# Reading a Binder Interface on a Barstar-Domain Protein, One Swap at a Time

The target is a barstar (barnase inhibitor) domain-containing protein from Gandjariella thermophila. Barstar itself is known as the protein that blocks the ribonuclease barnase. The binder is a minibinder of 69 residues. Every structure and every outcome below is computed, not measured, so whether any of these designs really binds is unknown.

Target sequence: MPSPPLLHARSVPYLVDEVNLAELRRYLDEARANVVEVDMAGATSVSDVIGAVRQALPFPEWCGLSWDSVEDAFEEIREAWRFPLVLILRGLPDLLRDRTHLGLETVIRFNSLEESFSLAGDQFVVVYAGTAWS

Starting binder sequence: MKRKVKVKVKADDETSENIAEFFAKAFEKYFEEYEDEDDEFEFTWEIGVLGRDGWKLYRITVEVEVEED

The predicted pose of the binder on its target:
């Protein structure tokens, strides 16, 4: 019986095909994780990606739409978010295909943020859901 | 000077390999535009993919080589 590693796993990017997303949602509900889903479809910039996440998770008003600003806001973000937290981001296949630098930077930067949370003792996990991974 | 990027992926099934392959191609594009160093280097990154039998970890090895043509 495979065991999902999301809440006790290494800080690595996690990818899922949307056909398996219902199973993932059931697991996370049983684990009582706080789950937030965000669609990145149509994003063309870092500002669009961060902006989409801000629609679902609180950021300080002074926090700009850049990775540097998110890093500066880390401690206030920790106080506002509820853990364990799983962020399901849709749209990565399109970004990797059409806007490759944006897609890759998004994954790298969220992985760094996950590590920062882990070092601080908070469980924050990002899962990239998509279709047409070809 | 053009850099040649080589990415290696290990996969246990076709669906997991396809997802990892998307990720690897992104690394290829990203490092083709890397301008700060002429040195060859290598790094390895792991990704998790959810399949029918649970999570599987893949290693993506990115090797940057300098072509001498």
């Amino acid at each position: 019986m495979p065991s999902p590693p999301l809440l006790h796993a290494r800080s690595v990017p996690y990818l899922v095909d949307e056909v398996n997303l219902a199973e993932l949602r059931r697991y996370l509900d049983e684990a009582r994780a706080n789950v937030v889903e965000v669609d990145m479809a149509g994003a063309t910039s870092v500002s669009d990606v961060i902006g989409a996440v801000r629609q679902a998770l609180p950021f300080p008003e002074w926090c700009g739409l850049s990775w540097d600003s998110v890093e500066d806001a880390f401690e206030e973000i920790r106080e506002a978010w509820r853990f364990p937290l799983v962020l399901i981001l849709r749209g990565l296949p399109d970004l990797l295909r059409d806007r490759t630098h944006l897609g890759l930077e998004t994954v790298i930067r969220f992985n760094s943020l996950e590590e920062s949370f882990s070092l601080a003792g908070d469980q924050f996990v990002v899962v990239y859901a998509g279709t047409a991974w070809s | 000077m053009k850099r040649k990027v080589k990415v290696k992926v290990k996969a246990d099934d076709e669906t997991s390999e396809n997802i990892a392959e998307f990720f690897a191609k992104a690394f290829e594009k990203y490092f083709e535009e890397y301008e700060d160093e002429d040195d060859e280097f290598e790094f390895t990154w792991e990704i998790g993919v959810l399949g029918r039998d649970g999570w599987k970890l893949y290693r993506i090895t990115v090797e940057v080589e300098v072509e001498e043509d």

The site poses a mixed chemical problem. One part is a greasy helical surface on the target, with L92, L96, L104 and V107 among its residues, interrupted by polar or charged neighbors such as R97, T100 and H101. Beside it runs a target strand, Y14 to D17, whose backbone can hydrogen-bond to a partner strand. W133 and S134 lie near the target's C-terminus, and R10 adds a positive charge in a loop.

The starting binder answers with two elements. Its helix 1 presents I19, F22, F23, A26, F27, K29 and Y30 to the target. Its strand 2 runs along the target strand, with backbone hydrogen bonds from G48 and L50, while W45 and I47 add side-chain contacts and E46 forms a salt bridge. W55, on strand 3, reaches Y14.

Each variant below changes the working design, meaning the best design so far. A swap is carried forward only if its variant becomes the new working design.

## E46->Y

E46 sits on the binder's strand 2, where its negative charge forms a salt bridge with the target's R10. The swap puts a large, neutral aromatic ring there.

The thing to know about E46->Y is that it is predicted to leave the interaction with the target about as it was. Y46 gives up the salt bridge and rests against the target's V12 instead. A likely reading is that the new nonpolar contact roughly pays for the lost charge pairing. The working design keeps E46.

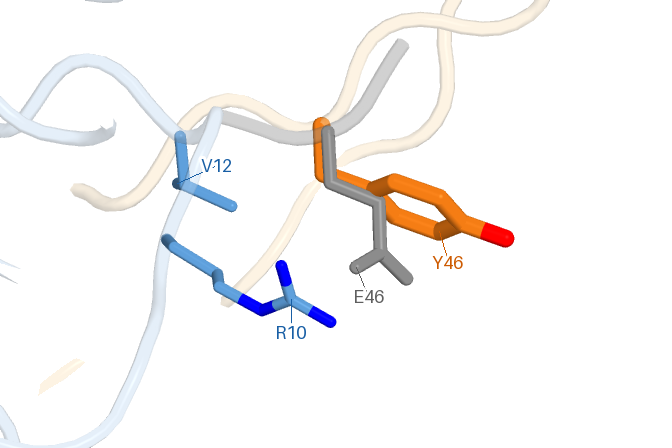
Close-up of E46->Y, with the old side chain in gray, the new one in orange and the target's R10 and V12 in blue. These views use one predicted model apiece and draw its polar contacts as dashes; the text goes by what most predictions agree on, which may be fewer bonds.

## K29->L

K29, on helix 1, touches the target's T100 and hydrogen-bonds to it. Leucine is nonpolar and cannot make that bond with its side chain.

Per the model, binding after K29->L, relative to the working design, moves neither up nor down to any real degree. L29 still lies against T100, and the binder's W45 picks up a contact with the target's L104. Perhaps the added greasy contact offsets the lost hydrogen bond. K29 stays.

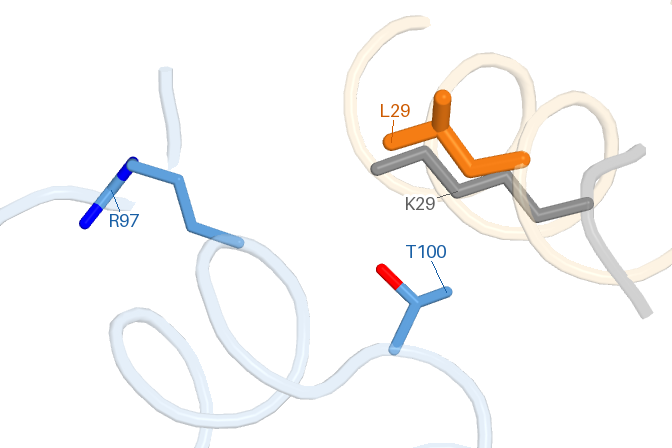
Close-up of K29->L, with the target's R97 and T100.

## K10->E with E17->M

This variant carries two swaps. K10 is on strand 1 and E17 is on helix 1, and neither has a steady contact with the target. The first reverses a charge; the second replaces a charge with a nonpolar side chain.

K10->E with E17->M, compared with the working design, is predicted to enhance affinity for the target. Neither new side chain gains a steady target contact, so the interface does not explain the result. Because the swaps arrive together, the credit cannot be divided between them. Both are carried forward, and the working design now has E10 and M17.

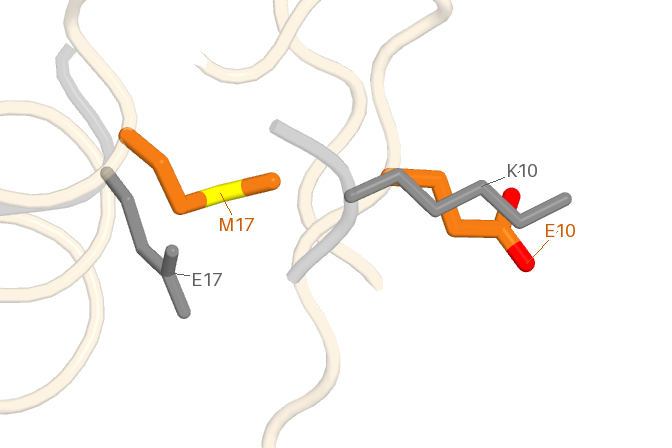
Close-up of K10->E and E17->M, with no target residue close enough to be drawn.

## F22->L

F22, on helix 1, lies against the target's P93, L96, W133 and S134. Leucine is also hydrophobic, but it is smaller and has no aromatic ring.

Annotation for F22->L: predicted affinity-reducing. L22 keeps P93, L96 and W133 but loses S134. Elsewhere, the binder's I47 gains L15, while W45 loses I108 and N111 and L50 loses N20. The likely reason is size: leucine covers less of this surface than phenylalanine. F22 stays.

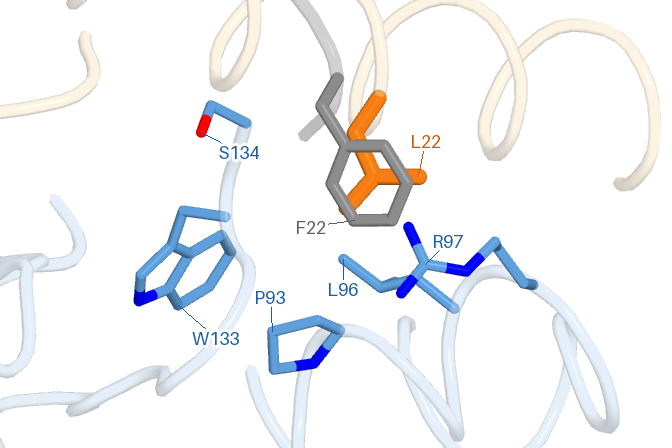
Close-up of F22->L, with the target's P93, L96, R97, W133 and S134.

## E21->T

E21 is on helix 1, next to F22 in sequence, but has no steady contact with the target. Threonine is shorter and uncharged.

The thing to know about E21->T is that it is predicted to weaken the interaction with the target. T21 makes no steady target contact either. The one recorded change is elsewhere, where the binder's V49 loses its contact with the target's L15. That is thin evidence, and the contacts do not really account for the drop. E21 stays.

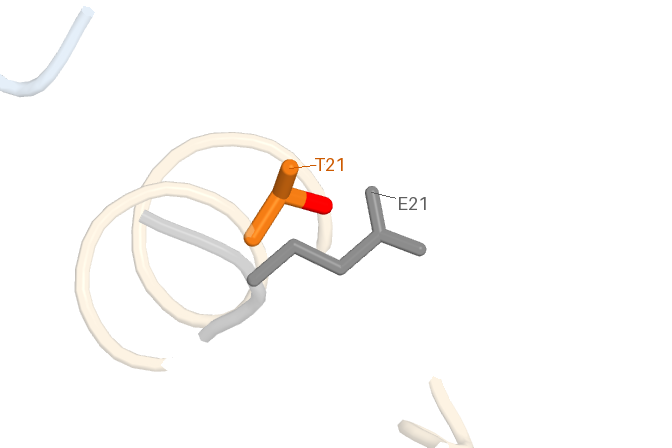
Close-up of E21->T, with no target residue close enough to be drawn.

## D53->N

D53 sits in a binder loop between strands 2 and 3, without a steady target contact. Asparagine is close to it in size but lacks the negative charge.

Per the model, binding after D53->N, relative to the working design, moves downward. N53 makes no steady contact, and the binder's F22 even gains one with the target's R97. Since the visible change is a gain, the contacts leave this result unexplained. D53 stays.

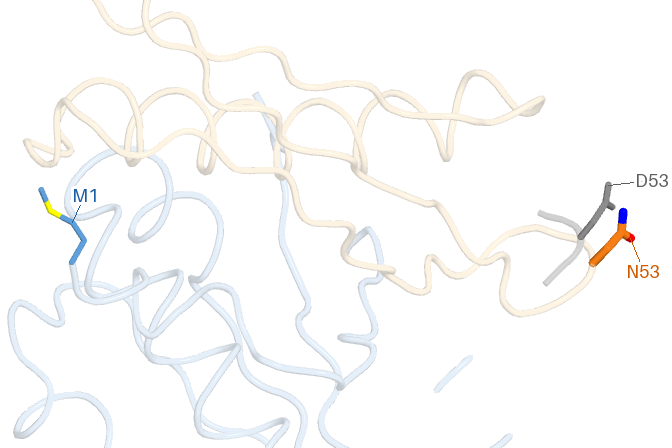
Close-up of D53->N, with the target's M1.

## F23->R with Y30->L

Two helix 1 residues change here. F23 reaches into the target's greasy patch, touching L15, L96, L104 and V107. Y30 rests on H101 and L104. The variant puts a long, positively charged side chain at 23 and a smaller, nonaromatic one at 30.

F23->R with Y30->L, compared with the working design, is predicted to reduce affinity for the target by a large margin. The model no longer settles on a trustworthy placement for the binder, so no new contacts can be read. A charge facing so many nonpolar residues is a plausible cause, but the pair was tested together and the blame cannot be assigned. F23 and Y30 stay.

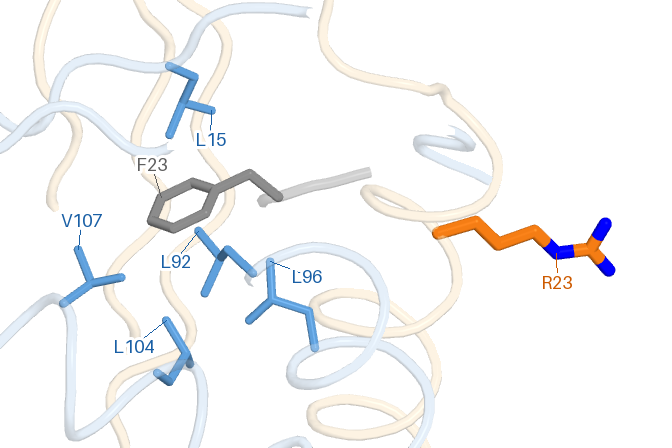
Close-up of F23->R, with the variant laid onto the earlier design's pose and the target's L15, L92, L96, L104 and V107.

## N18->R

N18, near the start of helix 1, only grazes the target's W133. Arginine is much longer and carries a positive charge.

Annotation for N18->R: predicted affinity-reducing. The R18 side chain does form a hydrogen bond to the backbone of W133, so the variant scores worse despite a new polar contact. The contacts do not say why; the lesson is that an added hydrogen bond need not mean a predicted gain. N18 stays.

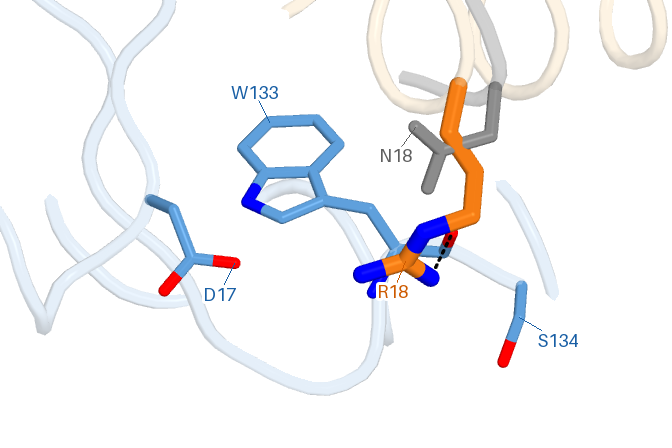
Close-up of N18->R, with the target's D17, W133 and S134.

## F27->L

F27 is on helix 1 and rests on the target's L104. The swap trades an aromatic ring for a smaller hydrophobic side chain.

The thing to know about F27->L is that it is predicted to leave the interaction with the target nearly unchanged. L27 still touches L104, although the binder's A26 loses that same residue and W45 loses N111. Leucine probably suffices because the main partner here is itself a leucine, and the contact stays nonpolar. F27 stays.

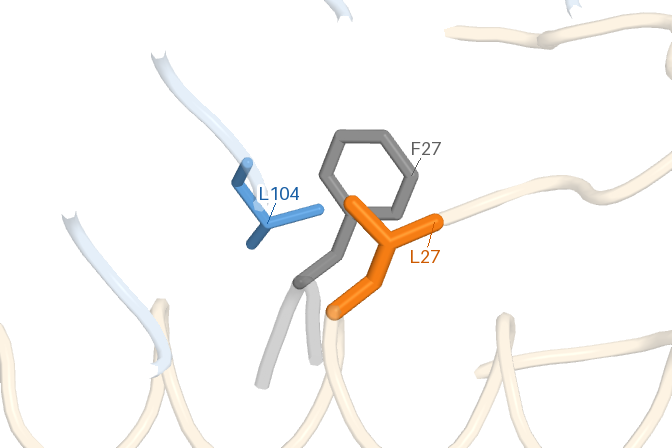
Close-up of F27->L, with the target's L104.

## K56->E

K56 lies on strand 3, beside W55, and has no steady target contact. Glutamate reverses its charge.

Per the model, binding after K56->E, relative to the working design, moves upward. E56 itself has no steady target contact, but the binder's F23 gains one with the target's L92. That extra greasy contact may contribute, though nothing shows how a swap at 56 would produce it. K56->E is carried forward, joining E10 and M17.

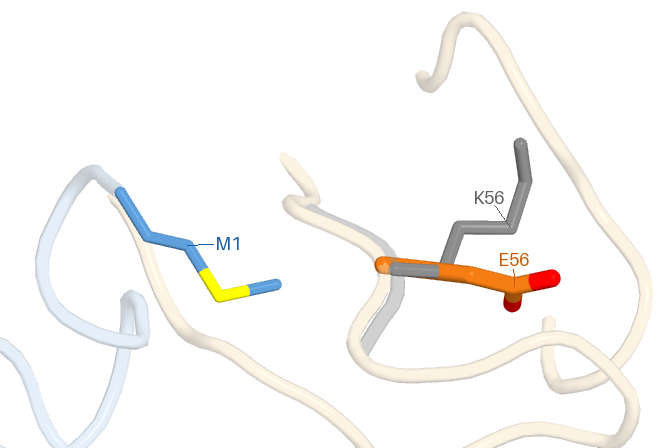
Close-up of K56->E, with the target's M1.

## I19->E

I19, on helix 1, is a nonpolar residue set against the target's L15 and W133. Glutamate brings a negative charge to the same spot.

I19->E, compared with the working design, is predicted to reduce affinity for the target. E19 still touches L15 and W133, but it now sits close to the target's D17, which is also negative. F22 gains R97, while F23 loses L92 and L96. Repulsion between like charges, along with the loss of a greasy side chain, is the likely cause. I19 stays.

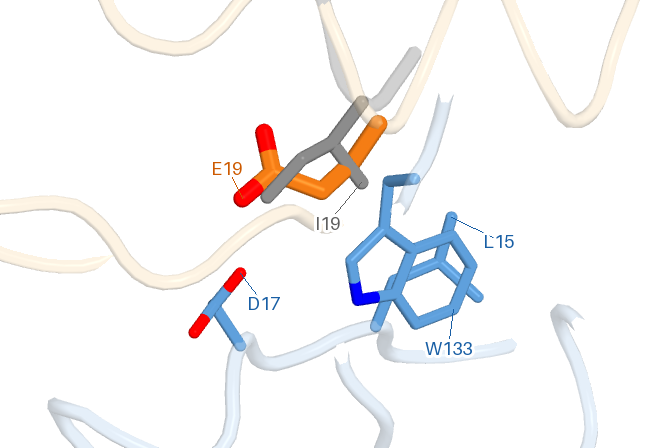
Close-up of I19->E, with the target's L15, D17 and W133.

## F22->L, on the updated design

The same swap is tried again, now with E56 in the background. F22 still touches P93, L96, W133 and S134.

Annotation for F22->L: predicted affinity-reducing. L22 holds P93, L96 and W133, gains R97 and loses S134. I47 gains L15 and W45 loses N111. The smaller side chain again seems a poorer fit, even with one new neighbor. F22 stays.

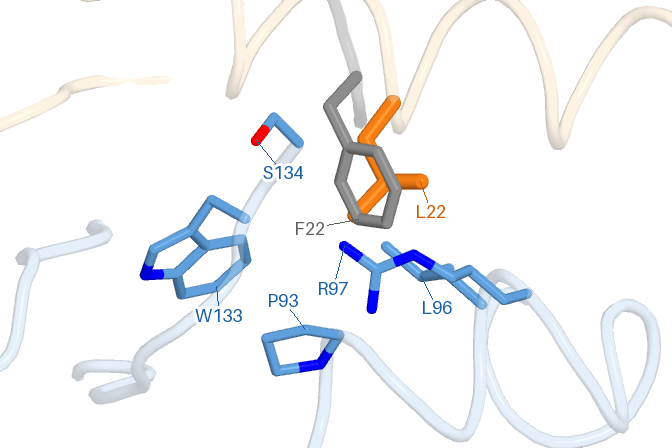
Close-up of F22->L on the updated design, with the target's P93, L96, R97, W133 and S134.

## F22->L with K29->R

Here the leucine at 22 comes with a second helix 1 swap. F22 has the contacts just described, and K29 rests against T100. Arginine keeps the positive charge of lysine but is bulkier.

The thing to know about F22->L with K29->R is that together they are predicted to weaken the interaction with the target. L22 touches P93, L96, R97 and W133. The R29 side chain hydrogen-bonds to T100 and to the backbone of L96 and R97, and it keeps its contact with T100. N18 gains S134, I47 gains L15 and W45 loses N111. Even this set of polar contacts does not bring the variant level with the working design, probably because the loss of bulk at 22 remains. Neither swap is kept.

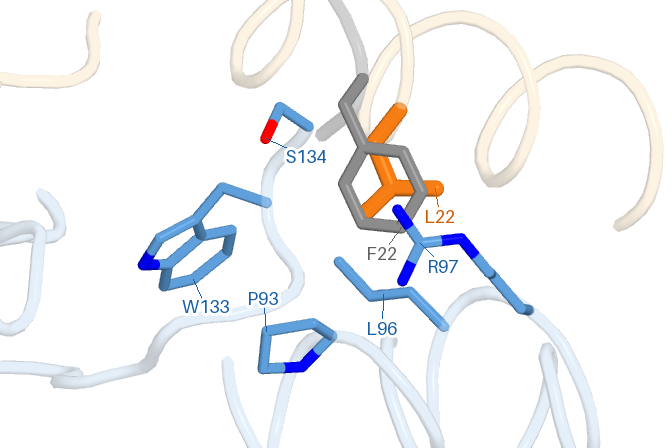
Close-up of F22->L from the variant that also carries K29->R, with the target's P93, L96, R97, W133 and S134.

## A11->V

A11 is in the loop after strand 1, with no steady target contact. Valine is a modest increase in size.

Per the model, binding after A11->V, relative to the working design, moves sharply downward. V11 touches nothing steadily on the target. I19 gains D17, while F23 loses L92 and V49 loses L15. These shifts are small beside so large a drop, so the cause remains open. A11 stays.

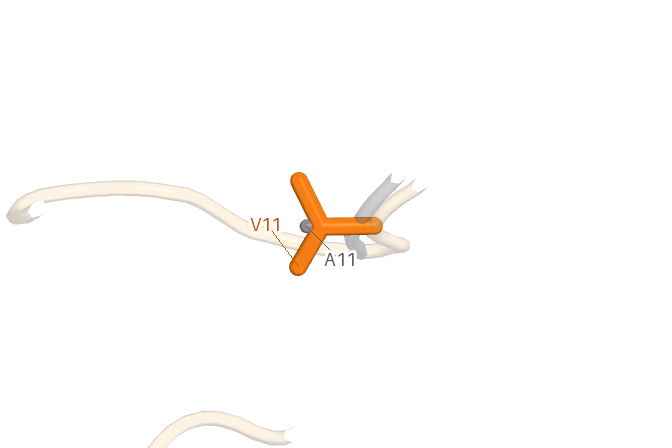
Close-up of A11->V, with no target residue close enough to be drawn.

## N18->P with F22->L

Both swaps are on helix 1. N18 grazes W133, and F22 covers P93, L96, W133 and S134. Proline is nonpolar and rigid.

N18->P with F22->L, compared with the working design, is predicted to reduce affinity for the target by a large margin. P18 actually gains contact with W133 and S134. L22 touches P93, L96, R97 and W133, and W45 loses N111. On this same background F22->L alone gives a smaller drop, which suggests that P18 adds to the harm, although its contacts do not show how. N18 and F22 stay.

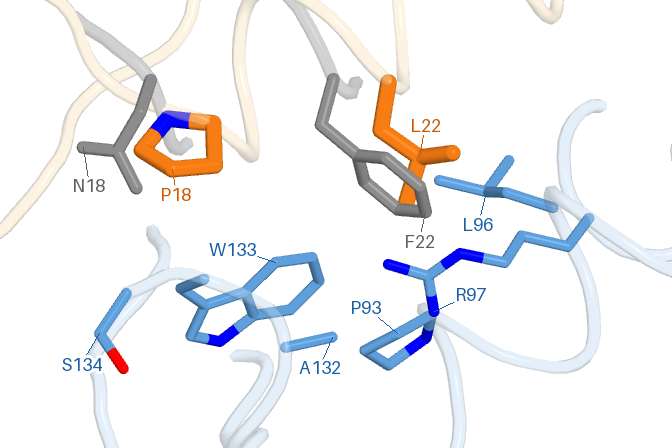
Close-up of N18->P and F22->L, with the target's P93, L96, R97, A132, W133 and S134.

## F23->L with E33->Q

F23 now touches the target's L15, L92, L96, L104 and V107. E33, farther along helix 1, only brushes H101. The variant shrinks the first side chain and removes the charge from the second.

Annotation for F23->L with E33->Q: predicted affinity-reducing. L23 keeps only L96 of its five partners, and Q33 has no steady contact. I19 gains D17 and I47 gains L15, while W45 loses N111. The smaller side chain at 23 is the likelier culprit, given how much contact disappears there, but the pair was not separated. Both original residues stay.

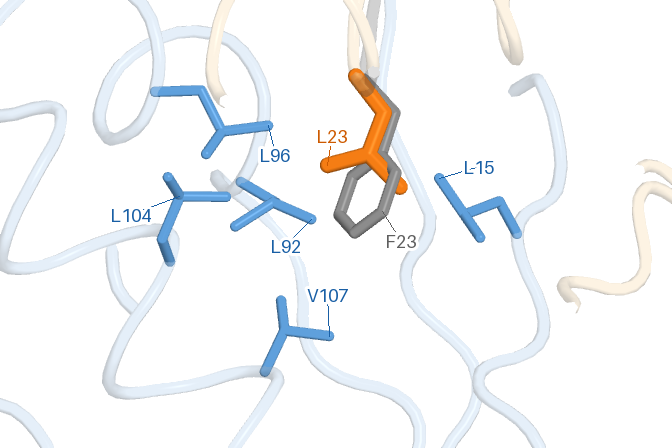
Close-up of F23->L, with the target's L15, L92, L96, L104 and V107.

## E14->P

E14 is in the loop leading into helix 1 and has no steady target contact. Proline removes a negative charge and stiffens the chain.

The thing to know about E14->P is that it is predicted to strengthen the interaction with the target. P14 makes no steady target contact, and no other contact change stands out. A stiffer loop might help hold the helix ready, but that is a guess the contacts cannot test. E14->P is carried forward, alongside E10, M17 and E56.

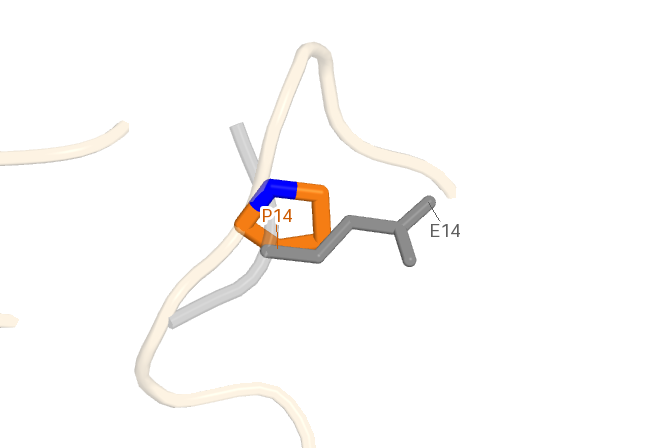
Close-up of E14->P, with no target residue close enough to be drawn.

## D13->V with F22->L

D13 is the loop residue just before P14 and has no steady target contact. F22 keeps its four partners, P93, L96, W133 and S134. The variant replaces a charge with a nonpolar side chain at 13 and shrinks the one at 22.

Per the model, binding after D13->V with F22->L, relative to the working design, moves sharply downward. V13 makes no steady contact. L22 gains R97 and loses S134, L50 gains L24, F23 loses L92 and V107, and W45 loses N111. The smaller residue at 22 probably contributes. The drop is larger than F22->L gave alone on earlier designs, so V13 may add harm, but this is not isolated. D13 and F22 stay.

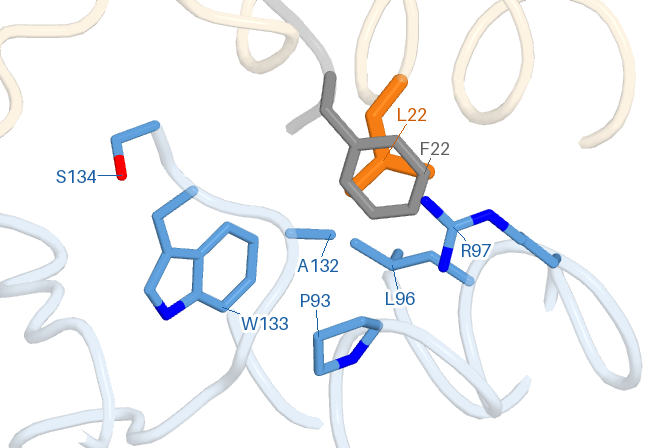
Close-up of F22->L from the variant that also carries D13->V, with the target's P93, L96, R97, A132, W133 and S134.

## A20->P

A20 is on helix 1, between I19 and E21, with no steady target contact. Proline is bulkier and lacks the backbone hydrogen that helices commonly use for bonding.

A20->P, compared with the working design, is predicted to reduce affinity for the target. P20 has no steady contact. I19 gains D17 and F22 gains R97, but F23 loses L92 and K29 loses T100. Proline may disturb the helix that carries these residues, which would fit the scattered changes. A20 stays.

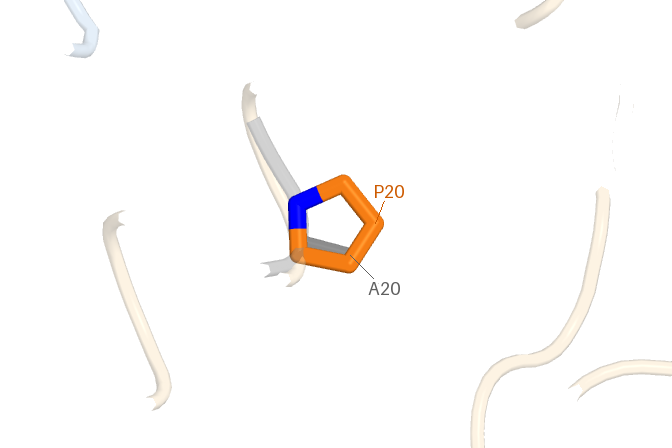
Close-up of A20->P, with no target residue close enough to be drawn.

## The final design

The best design overall is the start plus four swaps: K10->E, E17->M, K56->E and E14->P. It is predicted to bind far better than the start, and its modelled interface is confident.

Final binder sequence: MKRKVKVKVEADDPTSMNIAEFFAKAFEKYFEEYEDEDDEFEFTWEIGVLGRDGWELYRITVEVEVEED

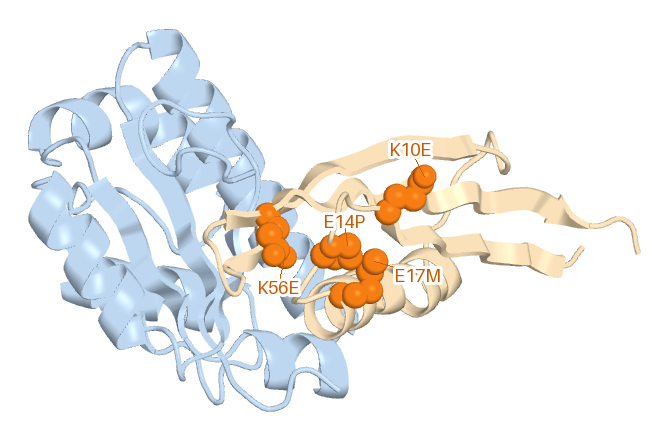
The whole final complex, with the target in pale blue, the binder in pale orange and the side chains that differ from the start as orange spheres.

## What this target wants from a binder

The predictions favor a greasy, aromatic helix face. Position 22 is the best-supported case: it wants phenylalanine against P93, L96, W133 and S134, and leucine falls short in every variant that carries it. Position 23 also appears to want phenylalanine, amid L15, L92, L96, L104 and V107, though both of its swaps came with a partner. Position 19 favors a nonpolar residue, and a negative charge near D17 is best avoided. Position 27 is more forgiving: phenylalanine and leucine score about the same against L104.

Polar positions have some freedom. At 46, a glutamate paired with R10 and a tyrosine against V12 are predicted to be near equals. At 29, lysine and leucine are too. New hydrogen bonds from arginine, at 18 or at 29 beside L22, come with no predicted gain over the working design.

Strand 2 supplies the other half of the interface, with backbone hydrogen bonds from G48 to P13 and L15 and from L50 to L15. W45 and I47 add nonpolar contacts, as does W55 on strand 3. None of these five was swapped, so their importance is inferred from contacts alone.

Finally, look beyond the contact surface. All four swaps in the final design are at positions without steady target contacts, yet so are several harmful ones, including A11->V, E21->T, D53->N and A20->P. The predictions favor keeping the aromatic helix face intact and testing distant positions one at a time, since contacts alone do not forecast their effects.